Side-chain swaps in a minibinder against ribosomal protein uS7B

The starting design was a helical minibinder of 63 residues, modelled with its first two helices and their connecting loop lying against small ribosomal subunit protein uS7B from Aquifex aeolicus.

Target sequence: MPRKGPVPPREIPPDPKYGDVLVQKLINKVMKDGKKSVAEWIVYTALEEAAKEVNMHPVELLHKVIEKLKPEWEVRPRRVGGATYQVPIEVPERRQISLAIKWLVQAARERPRGRGQYTMIERLKAELLDALNERGGAYKKKEETHRMAHANMVFSHFRW

Starting design: DIEEEIRSLRADIYVLKQYKKNGSAYSKEELRQKKKVLRKKIKKLEGEEEVKELIEEIKELMQ

On binder helix 1, Y14, V15, Q18 and K21 faced the target helix bearing E60, H63, K64 and E67, while binder Y19 reached target D20 and V21. The binder's loop lay against target E93 and I97, and its helix 2 ran past target E11, I12 and P14.

All structures and outcomes described here were computed from models of the interface, and none was measured. Each round made one swap in the binder and compared the result with the reference, the best design up to that point. A swap was carried forward only if it improved on the reference.

Round 1. E30→Q removed the charge from a helix 2 glutamate that touched target E11 and V21, hydrogen-bonded to the backbone of target I12 and formed a salt bridge with target R94. Predicted binding was essentially unchanged, and the starting design remained the reference. Glutamine kept the I12 bond and the V21 contact but gave up the salt bridge. Binder S27 gained a hydrogen bond to target E11 while binder Y19 lost its hydrogen bonds, so gains and losses may have cancelled.

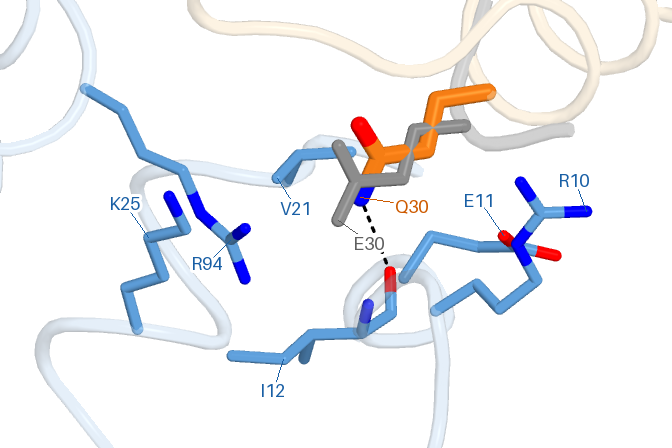
E30→Q with target R10, E11, I12, V21, K25 and R94, showing the old side chain in gray, the new one in orange and target residues in blue. Each close-up shows one of several predicted models, with close polar atoms joined by dashes; only those that persist from model to model count as bonds in the text.

Round 2. E30→I put a branched hydrocarbon in place of the same glutamate, with its polar links to target I12 and R94. The variant underperformed in silico. Isoleucine touched only target V21, and the salt bridge from binder K34 to target D20 also disappeared. Nonpolar contact alone probably could not replace the hydrogen bond to the target backbone.

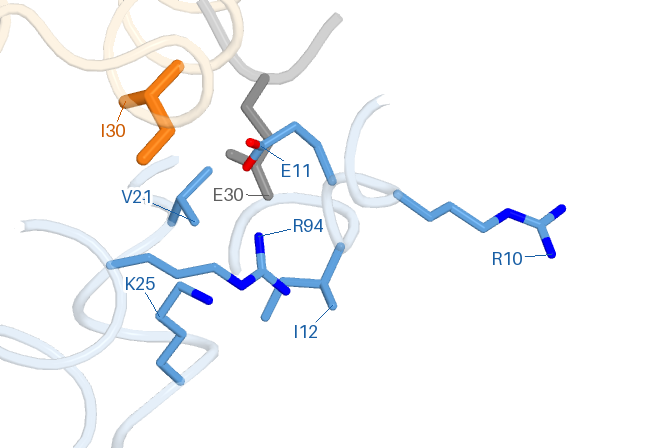
E30→I among target R10, E11, I12, V21, K25 and R94.

Round 3. Y14→H placed a smaller, more polar ring on helix 1, where tyrosine had rested against target E60, H63 and K64. A large predicted loss followed. The variant could not be placed reliably on the target, so its contacts were unknown, but histidine may have been too small to cover this stretch of helix.

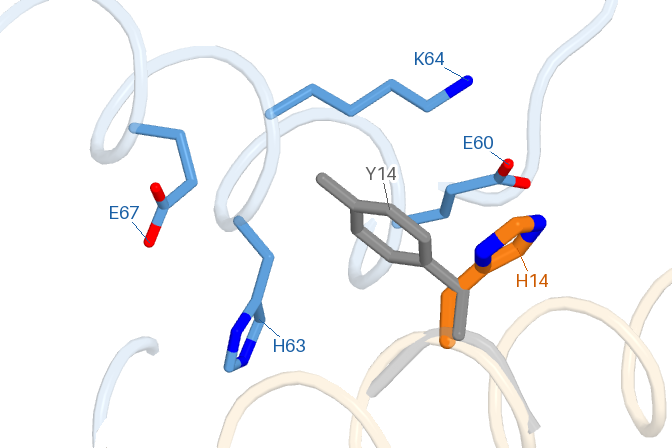
Y14→H, laid onto the reference pose, with target E60, H63, K64 and E67.

Round 4. Y26→W enlarged a loop aromatic that sat on the hydrophobic target residues V21, L22 and I97. The swap was predicted to weaken binding. Tryptophan kept those partners and also reached target K25, so the contacts did not explain the result. The bulkier ring may simply have fitted the patch less well.

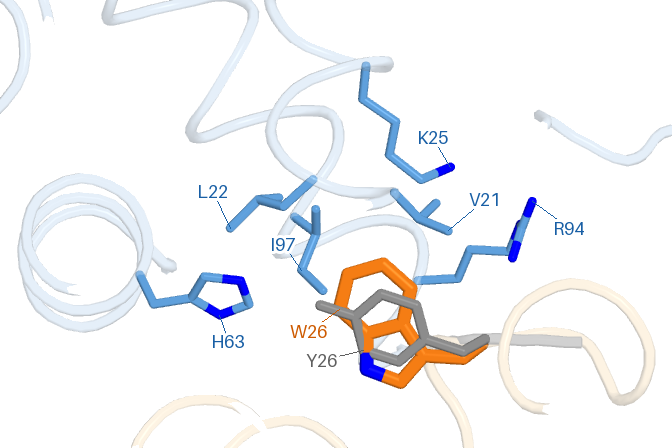
Y26→W beside target V21, L22, K25, H63, R94 and I97.

Round 5. G23→R added a long, positively charged side chain at a loop glycine that only grazed target E93. This design outperformed the start in silico and became the reference. Arginine likewise made only marginal contact with E93, and binder E29 came close to the like-charged target E11. No new bond accounted for the gain, although longer-range attraction to E93 or a less flexible loop could have contributed.

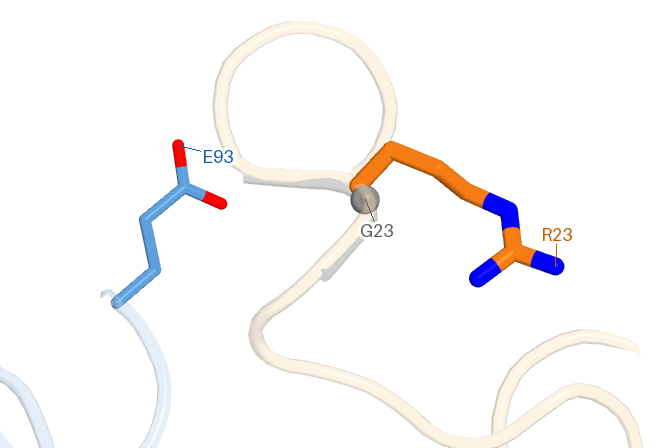
G23→R next to target E93.

Round 6. Y19→K substituted a flexible cation for the helix 1 tyrosine that leaned on target H63 and hydrogen-bonded to target D20 and the backbone of target V21. The variant was expected to be a much weaker binder, and modelling gave no dependable pose. Lysine could in principle pair with an aspartate, but it probably could not stand in for a rigid ring that both packed and positioned a hydroxyl.

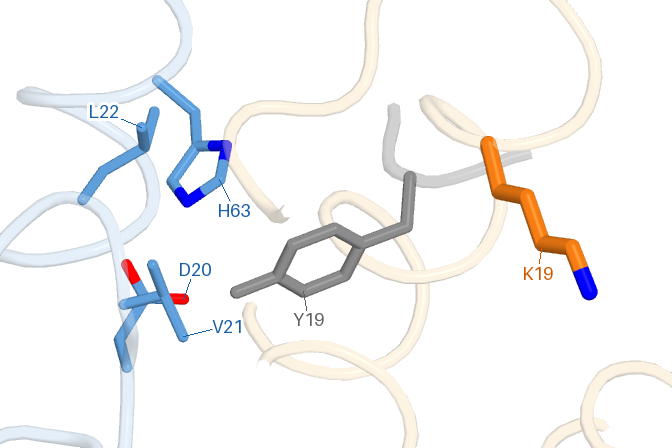
Y19→K, laid onto the reference pose, with target D20, V21, L22 and H63.

Round 7. Q18→E turned a helix 1 amide lying against target E67 into an acid of similar shape. The result was a predicted loss. Glutamate still touched E67, now bringing negative charges together, and binder Y19 lost its hydrogen bond to the backbone of target V21. Charge repulsion was the likely cause.

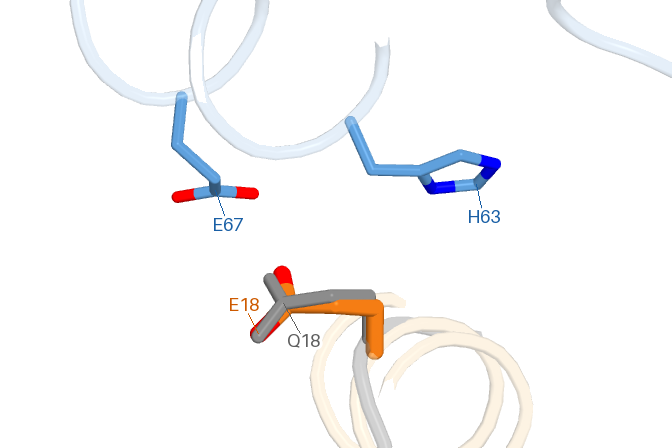
Q18→E with target H63 and E67.

Round 8. R7→G removed a side chain early in helix 1 that hydrogen-bonded to target N55. The variant performed about as well as the reference in silico and was not kept. Glycine made no lasting contact with the target, which suggested that this peripheral hydrogen bond had contributed little.

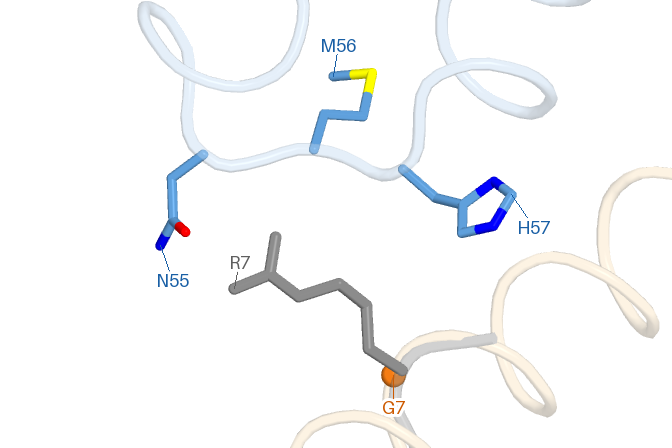
R7→G near target N55, M56 and H57.

Round 9. E30→Q was made again, now in the design carrying R23, where the glutamate touched target V21 and paired with target R94 but lacked the bond to target I12. The swap was predicted to strengthen binding, and the design with R23 and Q30 became the reference. Glutamine kept the V21 contact and traded the salt bridge for a hydrogen bond to the I12 backbone. The close approach of binder E29 to target E11 also ended. The swap may have helped here because it restored a bond and relieved a repulsion, neither of which had needed repair in round 1.

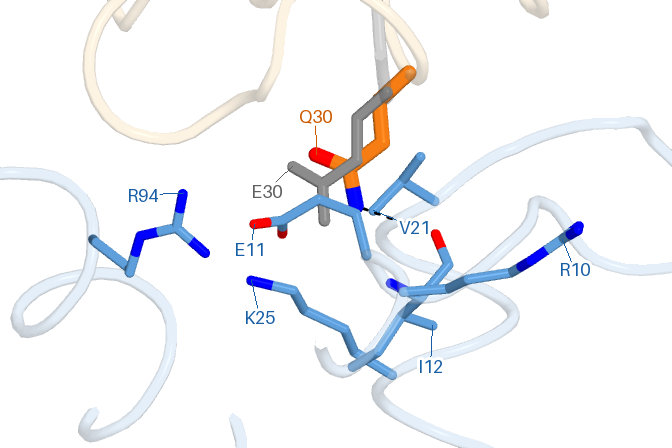
E30→Q with target R10, E11, I12, V21, K25 and R94.

Round 10. E29→R reversed the charge of a helix 2 residue that had no persistent target contact in the reference. There was no clear predicted gain or loss, so E29 was retained. Arginine only brushed target E11, probably too loosely for the opposite charges to matter.

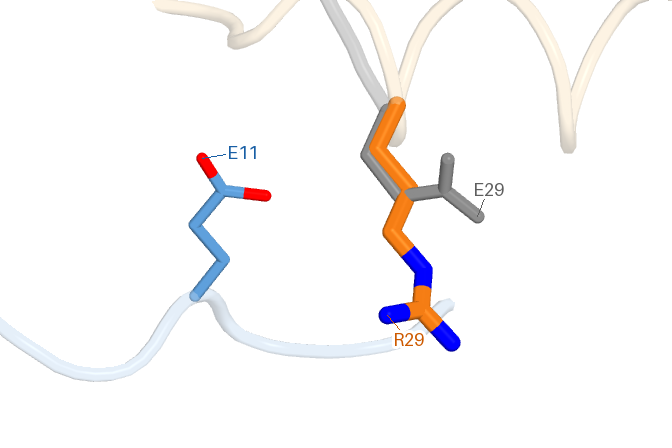
E29→R beside target E11.

Round 11. Q18→L introduced a hydrophobic side chain in place of the glutamine, which in this reference lay against target H63. The variant underperformed by a wide margin in silico. Leucine touched both H63 and target E67, but binder A11 and V15 lost contact with target E60 and V59, respectively, and binder Y19 lost its hydrogen bond to target D20. Leucine may have altered the seating of helix 1 in a way that new contacts by binder R7 and N22 did not offset.

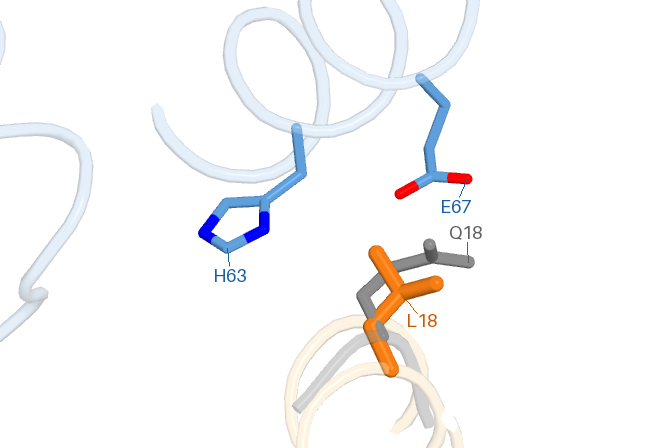
Q18→L with target H63 and E67.

Round 12. Q30→F exchanged the amide that bonded to the backbone of target I12 and touched target V21 for an aromatic ring. Binding was predicted to weaken sharply. The binder shifted on the target, phenylalanine found no stable partner, and binder Y19 lost its contact with target H63 and its bond to the V21 backbone. As with isoleucine, the inability to hydrogen-bond probably mattered, perhaps compounded here by bulk.

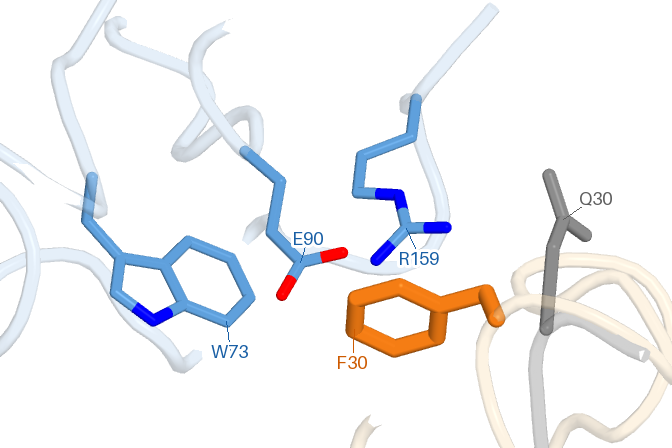
Q30→F, with the reference binder laid onto the variant's pose and target W73, E90 and R159 drawn.

Round 13. N22→G stripped the side chain from a loop asparagine that hydrogen-bonded to target K70. The predicted loss was large, and no trustworthy model of the complex emerged. Removal of that bond, added flexibility just after helix 1, or both may have been responsible.

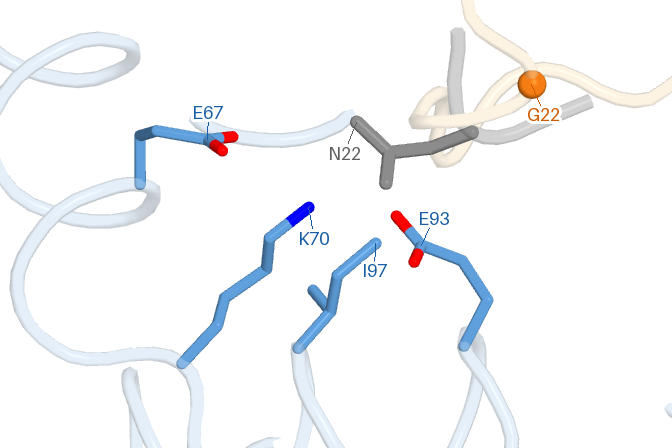
N22→G, laid onto the reference pose where needed, with target E67, K70, E93 and I97.

Round 14. Y14→V set a short, branched side chain where the tyrosine ring spanned target E60, H63 and K64. This design was expected to be a far weaker binder. Valine still met E60 and H63 but fell short of K64, while binder V15 lost target V59 and binder Y19 lost its hydrogen bonds. Together with round 3, this suggested that the full-sized ring helped to seat helix 1.

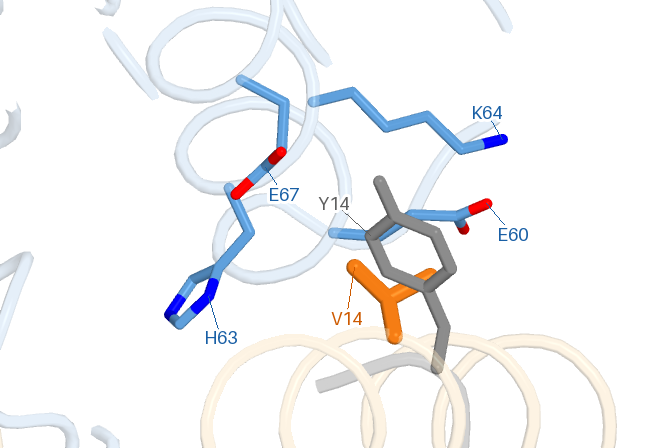
Y14→V against target E60, H63, K64 and E67.

Round 15. K21→P replaced the lysine at the end of helix 1 that formed a salt bridge with target E67. In silico, the variant greatly underperformed the reference. Proline made no sustained target contact, and although binder R7 picked up target M56 and H57, binder V15 lost target V59 and binder Y19 lost its hydrogen bonds. Proline both removed the charge and probably distorted the helix end, and these effects could not be separated.

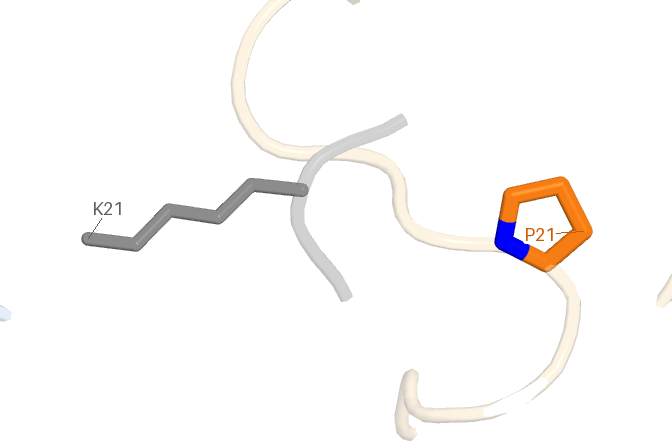
K21→P, with the reference binder laid onto the variant's pose and no target residue close enough to draw.

Round 16. G47→K added a charged side chain at a loop position with no regular contact with the target. Predicted binding stayed about level, and the swap was not carried forward. Lysine did not engage the target either, as would be expected for a site away from the interface.

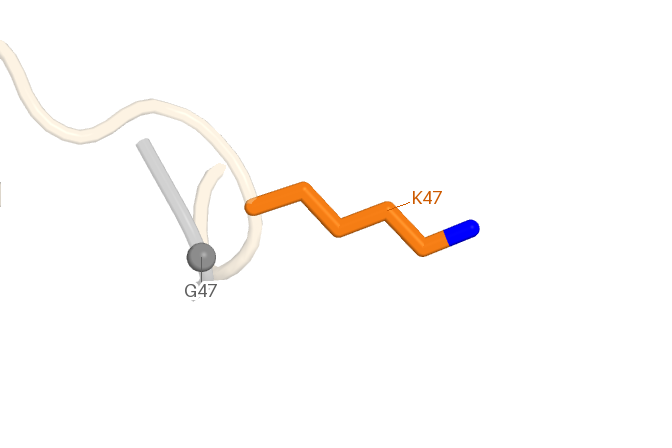
G47→K, with no target residue near enough to be shown.

Round 17. Q18→E was repeated in the reference carrying R23 and Q30, where the glutamine rested on target H63. It produced a large predicted loss. Glutamate kept that contact and added a hydrogen bond to H63, but it sat close to the negative charge of target E67. Binder A11, V15 and Y19 lost the same contacts as in round 11. Repulsion and a disturbed helix 1 apparently outweighed the new bond.

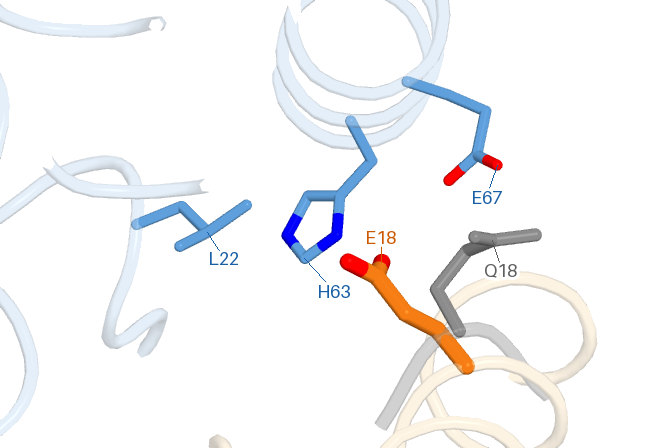
Q18→E with target L22, H63 and E67.

The best design overall was the reference from round 9, which carried G23→R and E30→Q. Its interface was modelled with confidence, and it was expected to be a much stronger binder than the starting design.

Final design: DIEEEIRSLRADIYVLKQYKKNRSAYSKEQLRQKKKVLRKKIKKLEGEEEVKELIEEIKELMQ

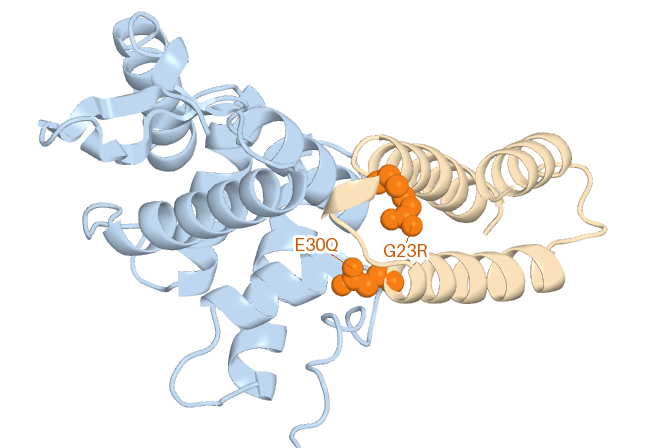
The final complex, with the target in pale blue, the binder in pale orange and the side chains changed by G23→R and E30→Q as orange spheres.

Against this target, the predictions favored a binder anchored by tyrosines on helix 1. Binder Y14 covered target E60, H63 and K64, and binder Y19 combined ring packing with hydrogen bonds to target D20 and the V21 backbone. One or both of those bonds vanished in many variants predicted to be weaker, although round 1 showed that their loss could be tolerated. Near target H63, E67 and K70, the models preferred a neutral amide at binder position 18, a salt-bridging lysine at 21 and a hydrogen-bonding asparagine at 22.

In the binder's loop, the predictions favored arginine over glycine at 23, and tyrosine over tryptophan at 26, against target V21 and L22. Binder position 30 was best served by a polar side chain able to bond to the backbone of target I12, with glutamine preferred once R23 was present. Binder S24 and K34 made polar contacts with target E93 and D20, respectively, but were never varied, while binder positions 7, 29 and 47 each tolerated the one swap tried. The changes to avoid in the binder, according to the predictions, were a smaller side chain at 14, an acid or leucine at 18, lysine at 19, proline at 21, glycine at 22, a bulkier ring at 26 and a hydrophobic residue at 30.